# Side-chain changes in a minibinder against a DUF4442 domain-containing protein

The starting design was a 71-residue minibinder that lay with its first strand paired to a strand of the target, a DUF4442 domain-containing protein, while its first helix and the following loop covered the adjoining surface.

Target sequence: MLILTPSKVKFAGTAGIKFEALEEHSSVLSLKNRFWVQNHIKGVHACGMALLAETATGSVIGMNVPDSCIPLLKSMTVEYLKVAKGDLKGVATLDEEQRRLIRESEKGELVVPVKITDSEGKEPIRATMLWAWIPRTRKAKAE

Starting design: GEEELERLMEELVREGREFAENFDIGGRMIIPLDEDRRLEAVIDYNPYTGKLRVRIFDKNGVLLKEREVEN

Modelled complex:
């Protein structure tokens, strides 16, 4: 199941994020470095890289969340380690144990691993993306 | 100096507000500010109070400057 809301997809497209691959165990996304040409404008870079990490982790967890549930980003911590060089690549993964937990639990939370690399293969940020999944609101409405 | 720290603080507050506007959730940004001094900023956003807290630390973890503002 893919649960990218229209607003998240639209926002990701505006930032220039592209999906390269999306499977149950991994997502691979890219972000063009038009912001890094002006990398002295750190606010734009900070949001762009955080969005790439959110989109990558949200996409892969969304592939695993049952139709009866909806994923929600609960919190994020982003450590900015160095100035990024060139285009960025985001890879988020879920191993078999993590995928089983998501599918077998009616609700829960999980830090979804993500690696953000620049064109030189270096990691400009370290992102901790805590995702939750909960029953859909519309299920509750049928009470 | 203190003038430089104040300019950094003002810039960090602006970045924190932009973060809060784009990501309507609680979060933390950890940003290196000065390669030589190894200064580090931590920006926290609490969506329940609507407040940003910006702290600047030196390389030893000593707090140099702190500001809390409404988003």

The structures and outcomes described here were all computed, with each verdict drawn from a predicted interface and none from a laboratory measurement.

Along the binder's strand, R28 made backbone hydrogen bonds with target M76 and V78, and I30 did the same with target V78 and Y80. Binder M29, I31 and P32 gathered around target Y80. From the binder's loop, F23 reached target C47, A50, L51, E54 and M76, while I25 rested on target L73, S75 and M76. The binder's helix placed E15 against target K42 and G43, E18 against target C47, and F19 against target M76.

## 1. R28→N and M29→Y

The first candidate, carrying R28→N and M29→Y, was expected to be a weaker binder than the starting design, which remained the baseline. These strand residues had leaned on target T77 and Y80, respectively. The candidate could not be placed reliably, so its contacts were unknown. Asparagine generally favors strands less than arginine, and tyrosine is bulkier than methionine, so either could have been responsible.

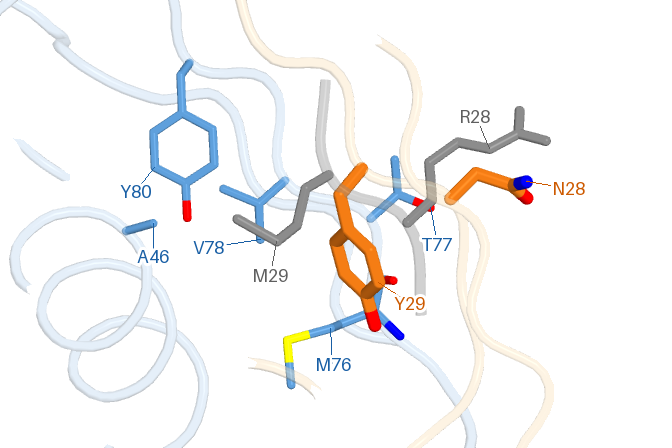
R28→N and M29→Y laid onto the baseline pose near target M76, T77, V78 and Y80, with old side chains gray, new ones orange and target residues blue. In every panel, a dashed line is a polar contact in that particular model; the text follows the consensus of the predictions, so the two can differ.

## 2. E18→Y and F19→I

Together, E18→Y and F19→I were predicted to be damaging. The original helix residues had met target C47 and M76, respectively, and no dependable arrangement emerged for their replacements. Trading an aromatic ring for a shorter, branched side chain may have loosened the packing, but that effect could not be separated from the new tyrosine's.

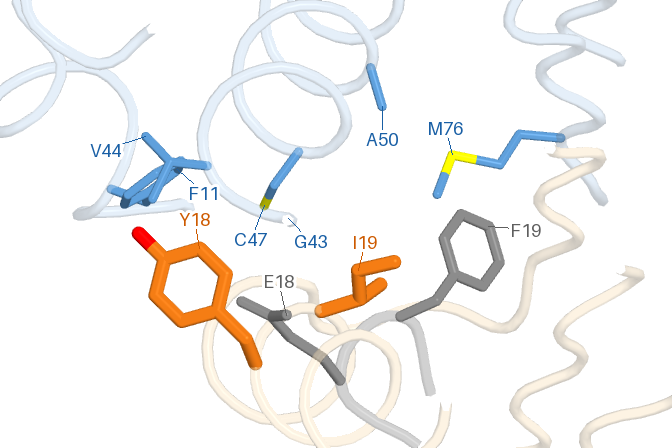
E18→Y and F19→I near target F11, C47, A50 and M76.

## 3. G27→V

G27→V was predicted to be advantageous and entered the baseline. Glycine in the binder's strand had only grazed target M76, whereas valine packed against it, and binder F19 gained contacts with target C47 and A50. Valine probably both steadied the strand and gave the methionine a nonpolar partner.

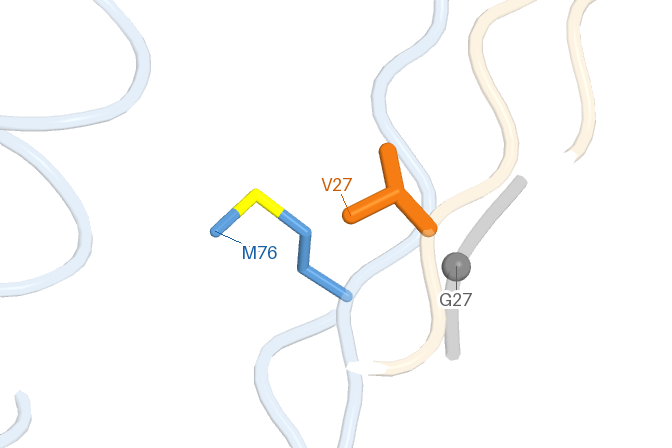
G27→V beside target M76.

## 4. I25→L and R28→Y

With I25→L and R28→Y, the candidate was expected to be a much weaker binder. Binder I25 had spanned target L73 through M76, and binder R28 had rested on target T77 within the strand pairing. The new complex was too uncertain to show whether the reshaped loop residue or the aromatic ring on the strand was at fault.

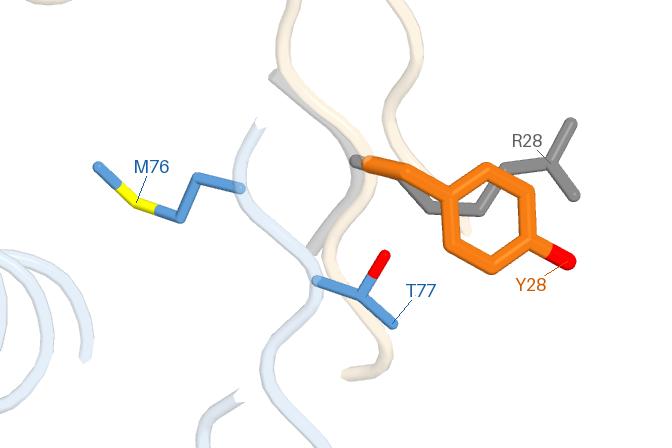
R28→Y beside target M76 and T77.

## 5. M29→F and I30→R

The combination of M29→F and I30→R was predicted to be severely damaging. Binder M29 had touched target Y80, while binder I30 had paired with the target's backbone and lain against its E79. Although arginine might seem a natural partner for that glutamate, no credible binding mode resulted, and neither change could be blamed alone.

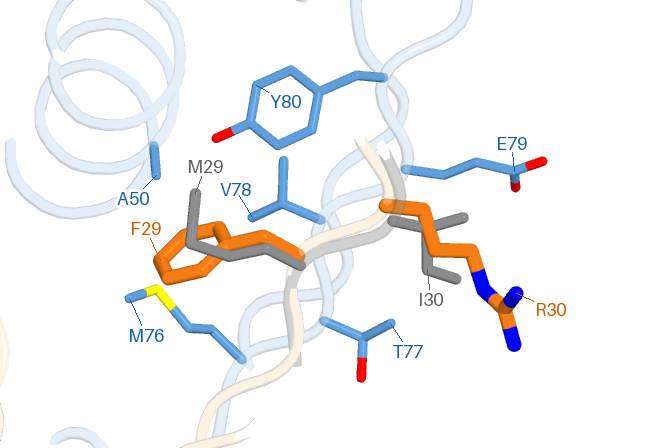
M29→F and I30→R near target V78, E79 and Y80.

## 6. I30→T

On its own, I30→T gave what was expected to be a far weaker binder. Isoleucine had packed against target E79 while its backbone bonded to target V78 and Y80; with threonine, the binder's position became uncertain. Threonine retains the branching that suits strands, so the result suggested that isoleucine's larger nonpolar surface also mattered.

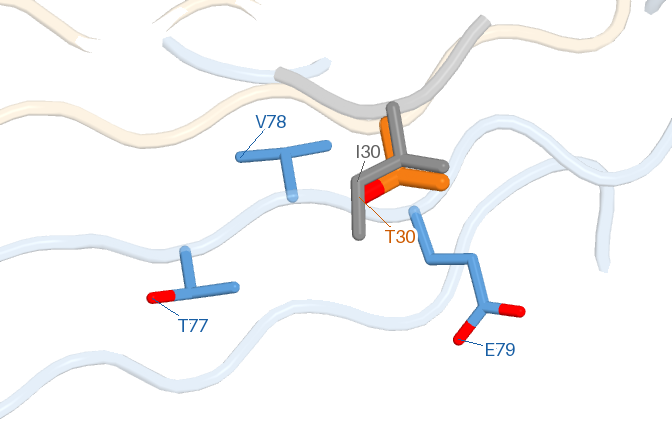
I30→T opposite target T77, V78 and E79.

## 7. I30→F

I30→F was predicted to be highly damaging. The baseline's strand pairing and contact with target E79 gave way to a complex that could not be modelled with confidence. Hydrophobicity alone therefore seemed insufficient, and the position appeared to need isoleucine's compact, branched shape as well.

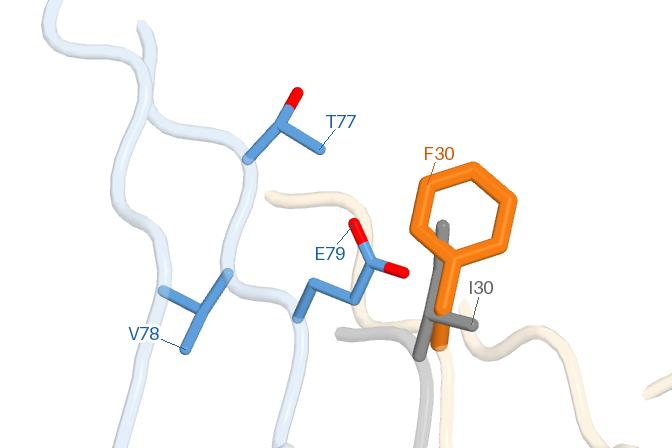
I30→F opposite target T77, V78 and E79.

## 8. I25→A

The I25→A candidate was expected to be a stronger binder and became the baseline. Isoleucine had touched target L73, K74, S75 and M76, of which alanine kept only L73. However, neighboring binder G26 gained a backbone hydrogen bond with target K74. The smaller side chain may have let the loop draw closer, exchanging packing for a longer strand pairing.

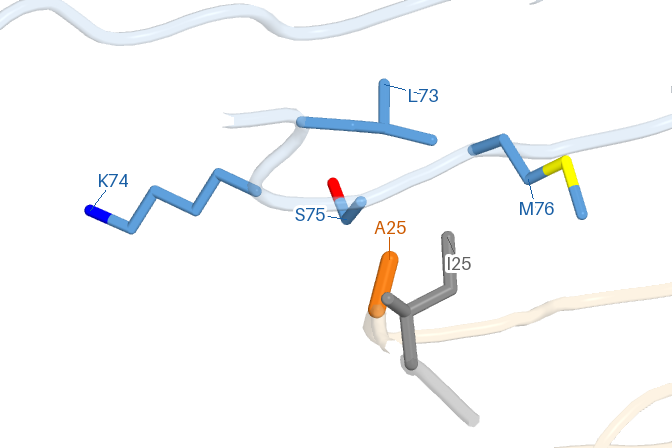
I25→A alongside target L73, K74, S75 and M76.

## 9. I31→S

I31→S, predicted to be advantageous, was carried forward. Serine lay against target Y80, as isoleucine had. On the binder's helix, E18 regained contact with target C47, and E11 lost contact with target I41. A smaller residue near the strand's end may have allowed the binder to settle differently, although these contacts did not clearly explain the gain.

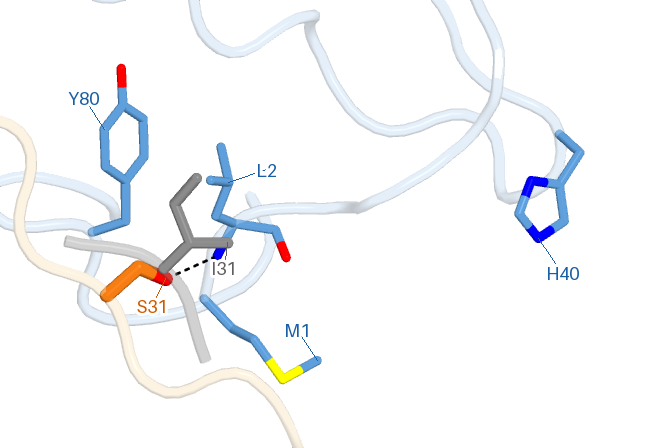
I31→S among target M1, L2, H40 and Y80.

## 10. S31→G

A much weaker binder was expected from S31→G, so serine stayed. Its packing against target Y80 dwindled to a marginal touch with glycine. Removing the side chain entirely probably cost useful surface and made the strand more flexible, suggesting a limit to the benefit of small size.

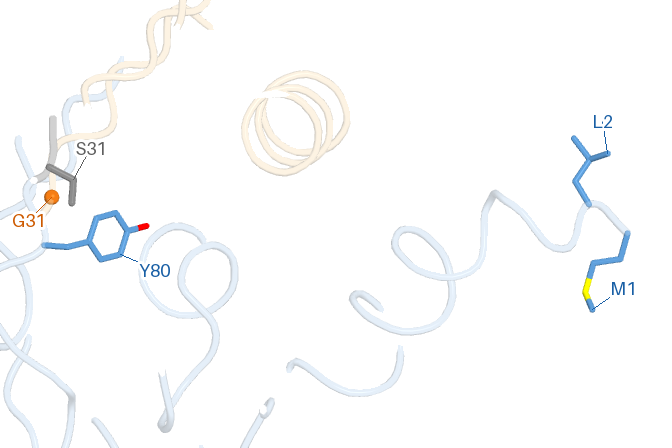
S31→G near target M1, L2 and Y80.

## 11. E18→L and M29→L

E18→L and M29→L were jointly predicted to be advantageous, and both joined the baseline. Binder E18 had hydrogen-bonded to target H45 and touched target C47; leucine gave up the bond, kept C47 and reached target F11. On the binder's strand, L29 retained methionine's contact with target Y80 and added target V78. Both changes broadened nonpolar packing, a plausible source of the gain, but their shares were unresolved.

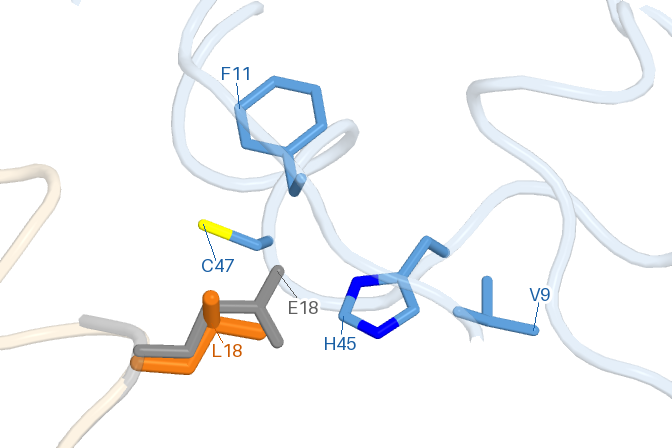
E18→L near target V9, F11, H45 and C47.

## 12. L12→M

L12→M was predicted to be tolerated, with no clear gain, and was not retained. Leucine on the binder's helix had met target L4, whereas methionine found no consistent partner on the target. That contact therefore seemed to contribute little.

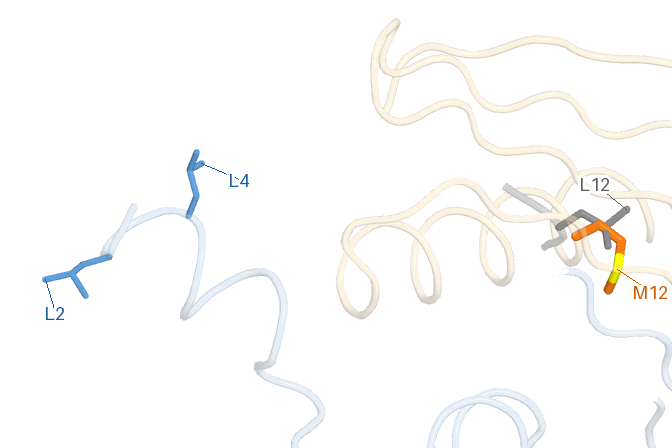
L12→M near target L2 and L4.

## 13. F19→M

The candidate bearing F19→M was expected to be a weaker binder. Phenylalanine had covered target A46, C47, A50 and M76, but methionine reached only C47. The binder shifted, and its F23 lost target C47. New hydrogen bonds, from binder E15 to target N39 and from the backbone of binder E21 to target K10, apparently did not make up for the ring's broad packing.

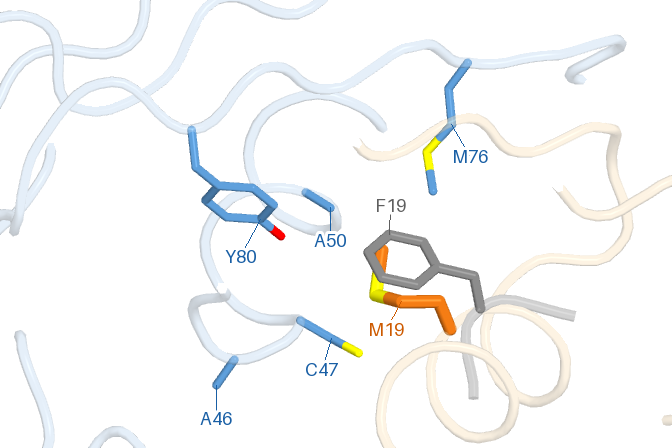
F19→M among target A46, C47, A50 and M76.

## 14. F19→L

F19→L was predicted to be strongly damaging. Leucine likewise kept only target C47, and as the binder moved, its L18, N22 and F23 all parted from that cysteine. Since neither nonpolar substitute sufficed, the flat phenyl ring seemed to bridge the target's helix and strand and hold neighboring binder residues in place.

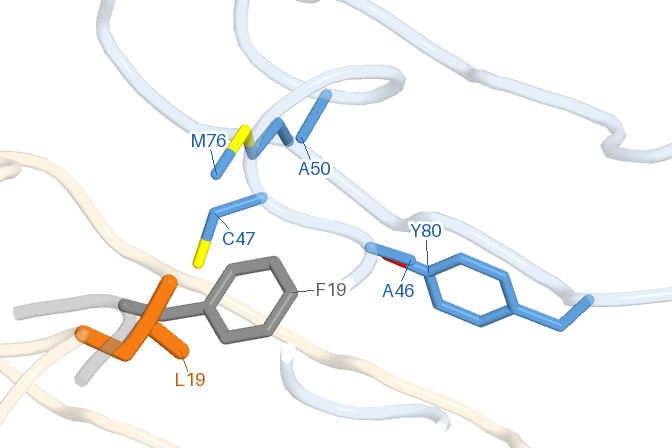
F19→L among target A46, C47, A50 and M76.

## 15. L33→F

With L33→F, the design was expected to be a far weaker binder. Leucine in this binder loop had only brushed target M1, and phenylalanine made no lasting target contact. Yet the binder was displaced, separating its L29 from target Y80 and breaking the hydrogen bond from its R37 to the backbone of target L81. The larger ring may have acted indirectly, by disturbing the binder's own packing.

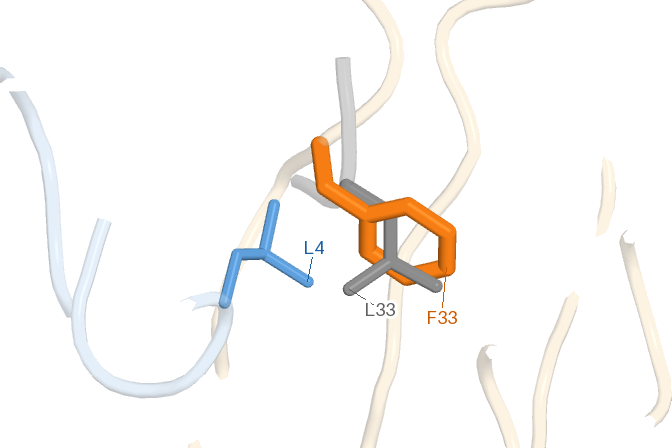
L33→F near target L4.

## 16. F23→Y

F23→Y was predicted to be very damaging. Phenylalanine had nestled against target C47, A50, L51, E54 and M76. Tyrosine hydrogen-bonded to target E54 and packed against it, L73 and M76, but left C47, A50 and L51. In the altered pose, binder A25 gained target K74, while binder F19 lost target A46 and binder N22 lost target C47. Accommodating the hydroxyl probably drew the ring out of its largely nonpolar seat.

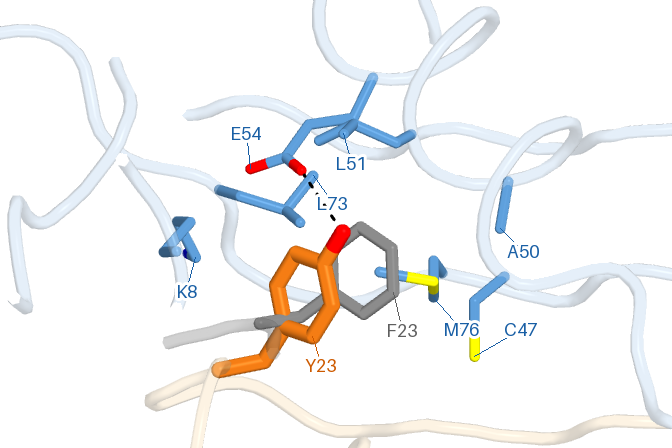
F23→Y among target C47, A50, L51, E54, L73 and M76.

## 17. I30→F

Repeated on the current baseline, I30→F was again expected to give a much weaker binder. Isoleucine had still paired with target V78 and Y80 and touched target E79, and phenylalanine once more left the placement unresolved. The intervening changes had apparently not made a ring acceptable here.

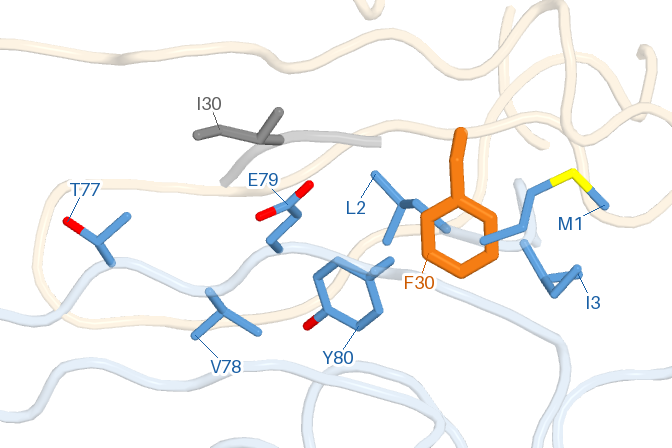
I30→F laid onto the baseline pose near target M1, L2, V78, E79 and Y80.

## 18. S31→M

S31→M was predicted to be severely damaging. In this baseline, serine touched target L2 and Y80 and hydrogen-bonded to the L2 backbone; methionine retained only Y80. The binder changed position, and its N22, L29 and R37 lost their links to target C47, Y80 and L81, respectively. Taken with isoleucine and glycine, this suggested a site suited to a small, polar side chain.

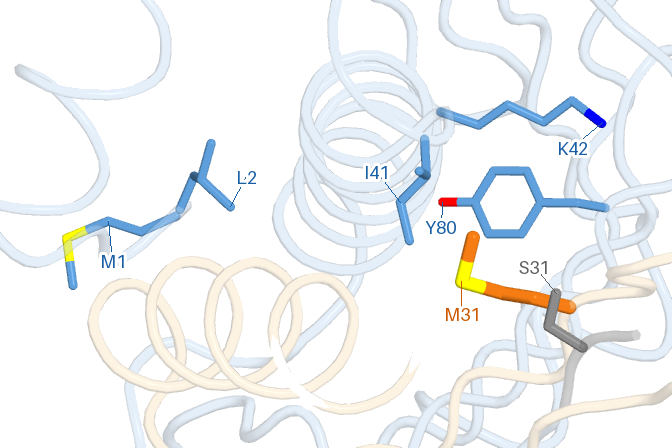
S31→M near target M1, L2, I41, K42 and Y80.

## 19. L29→I

L29→I was predicted to be tolerated, leaving the outcome essentially level, and the baseline kept leucine. Both isomers packed against target V78 and Y80, although binder N22 lost target C47 in the candidate. This position seemed to accept either branching pattern.

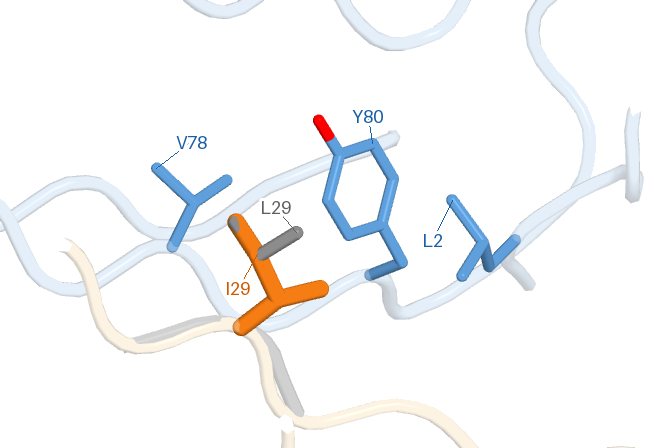
L29→I beside target L2, V78 and Y80.

## The resulting design and the target's preferences

The best design was candidate 11, which carried E18→L, I25→A, G27→V, M29→L and I31→S. Its interface was modelled with confidence, and it was expected to be a much stronger binder than the starting design.

Final design: GEEELERLMEELVREGRLFAENFDAGVRLISPLDEDRRLEAVIDYNPYTGKLRVRIFDKNGVLLKEREVEN

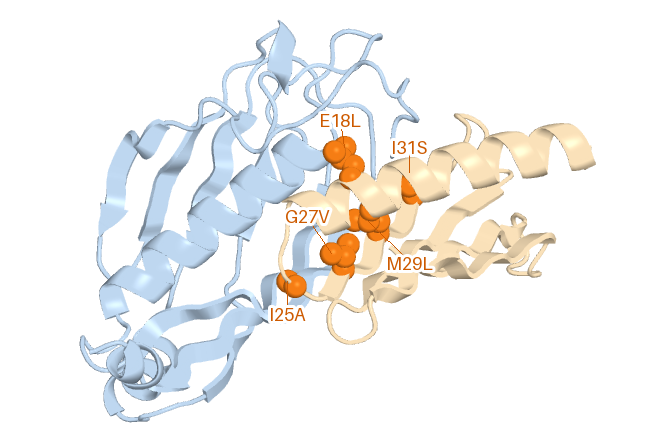
The whole final complex, with the target pale blue, the binder pale orange and side chains that differ from the start as orange spheres.

The predictions favored a binder strand whose G26, R28 and I30 paired with the target's backbone from K74 to Y80. Along this stretch of the binder, they preferred a small alanine at loop position 25, valine at 27 against target M76, leucine or isoleucine at 29 against target V78 and Y80, and isoleucine at 30. Binder position 31 fared best as serine, which could hydrogen-bond to the backbone of target L2.

Beside the strand, they favored phenylalanines at binder positions 19 and 23, covering the nonpolar patch around target C47, A50 and M76. Leucine at binder position 18 extended that cover to target F11, though it was assessed only in a paired change.

The binder changes they argued against were aliphatic replacements at 19, a ring hydroxyl at 23, threonine or phenylalanine at 30, glycine or a large side chain at 31, and phenylalanine at 33. Replacing binder R28 also fared poorly, but was never examined alone. Overall, the predictions favored extending the backbone pairing while keeping both phenyl rings seated, since new hydrogen bonds did not compensate when that packing was lost.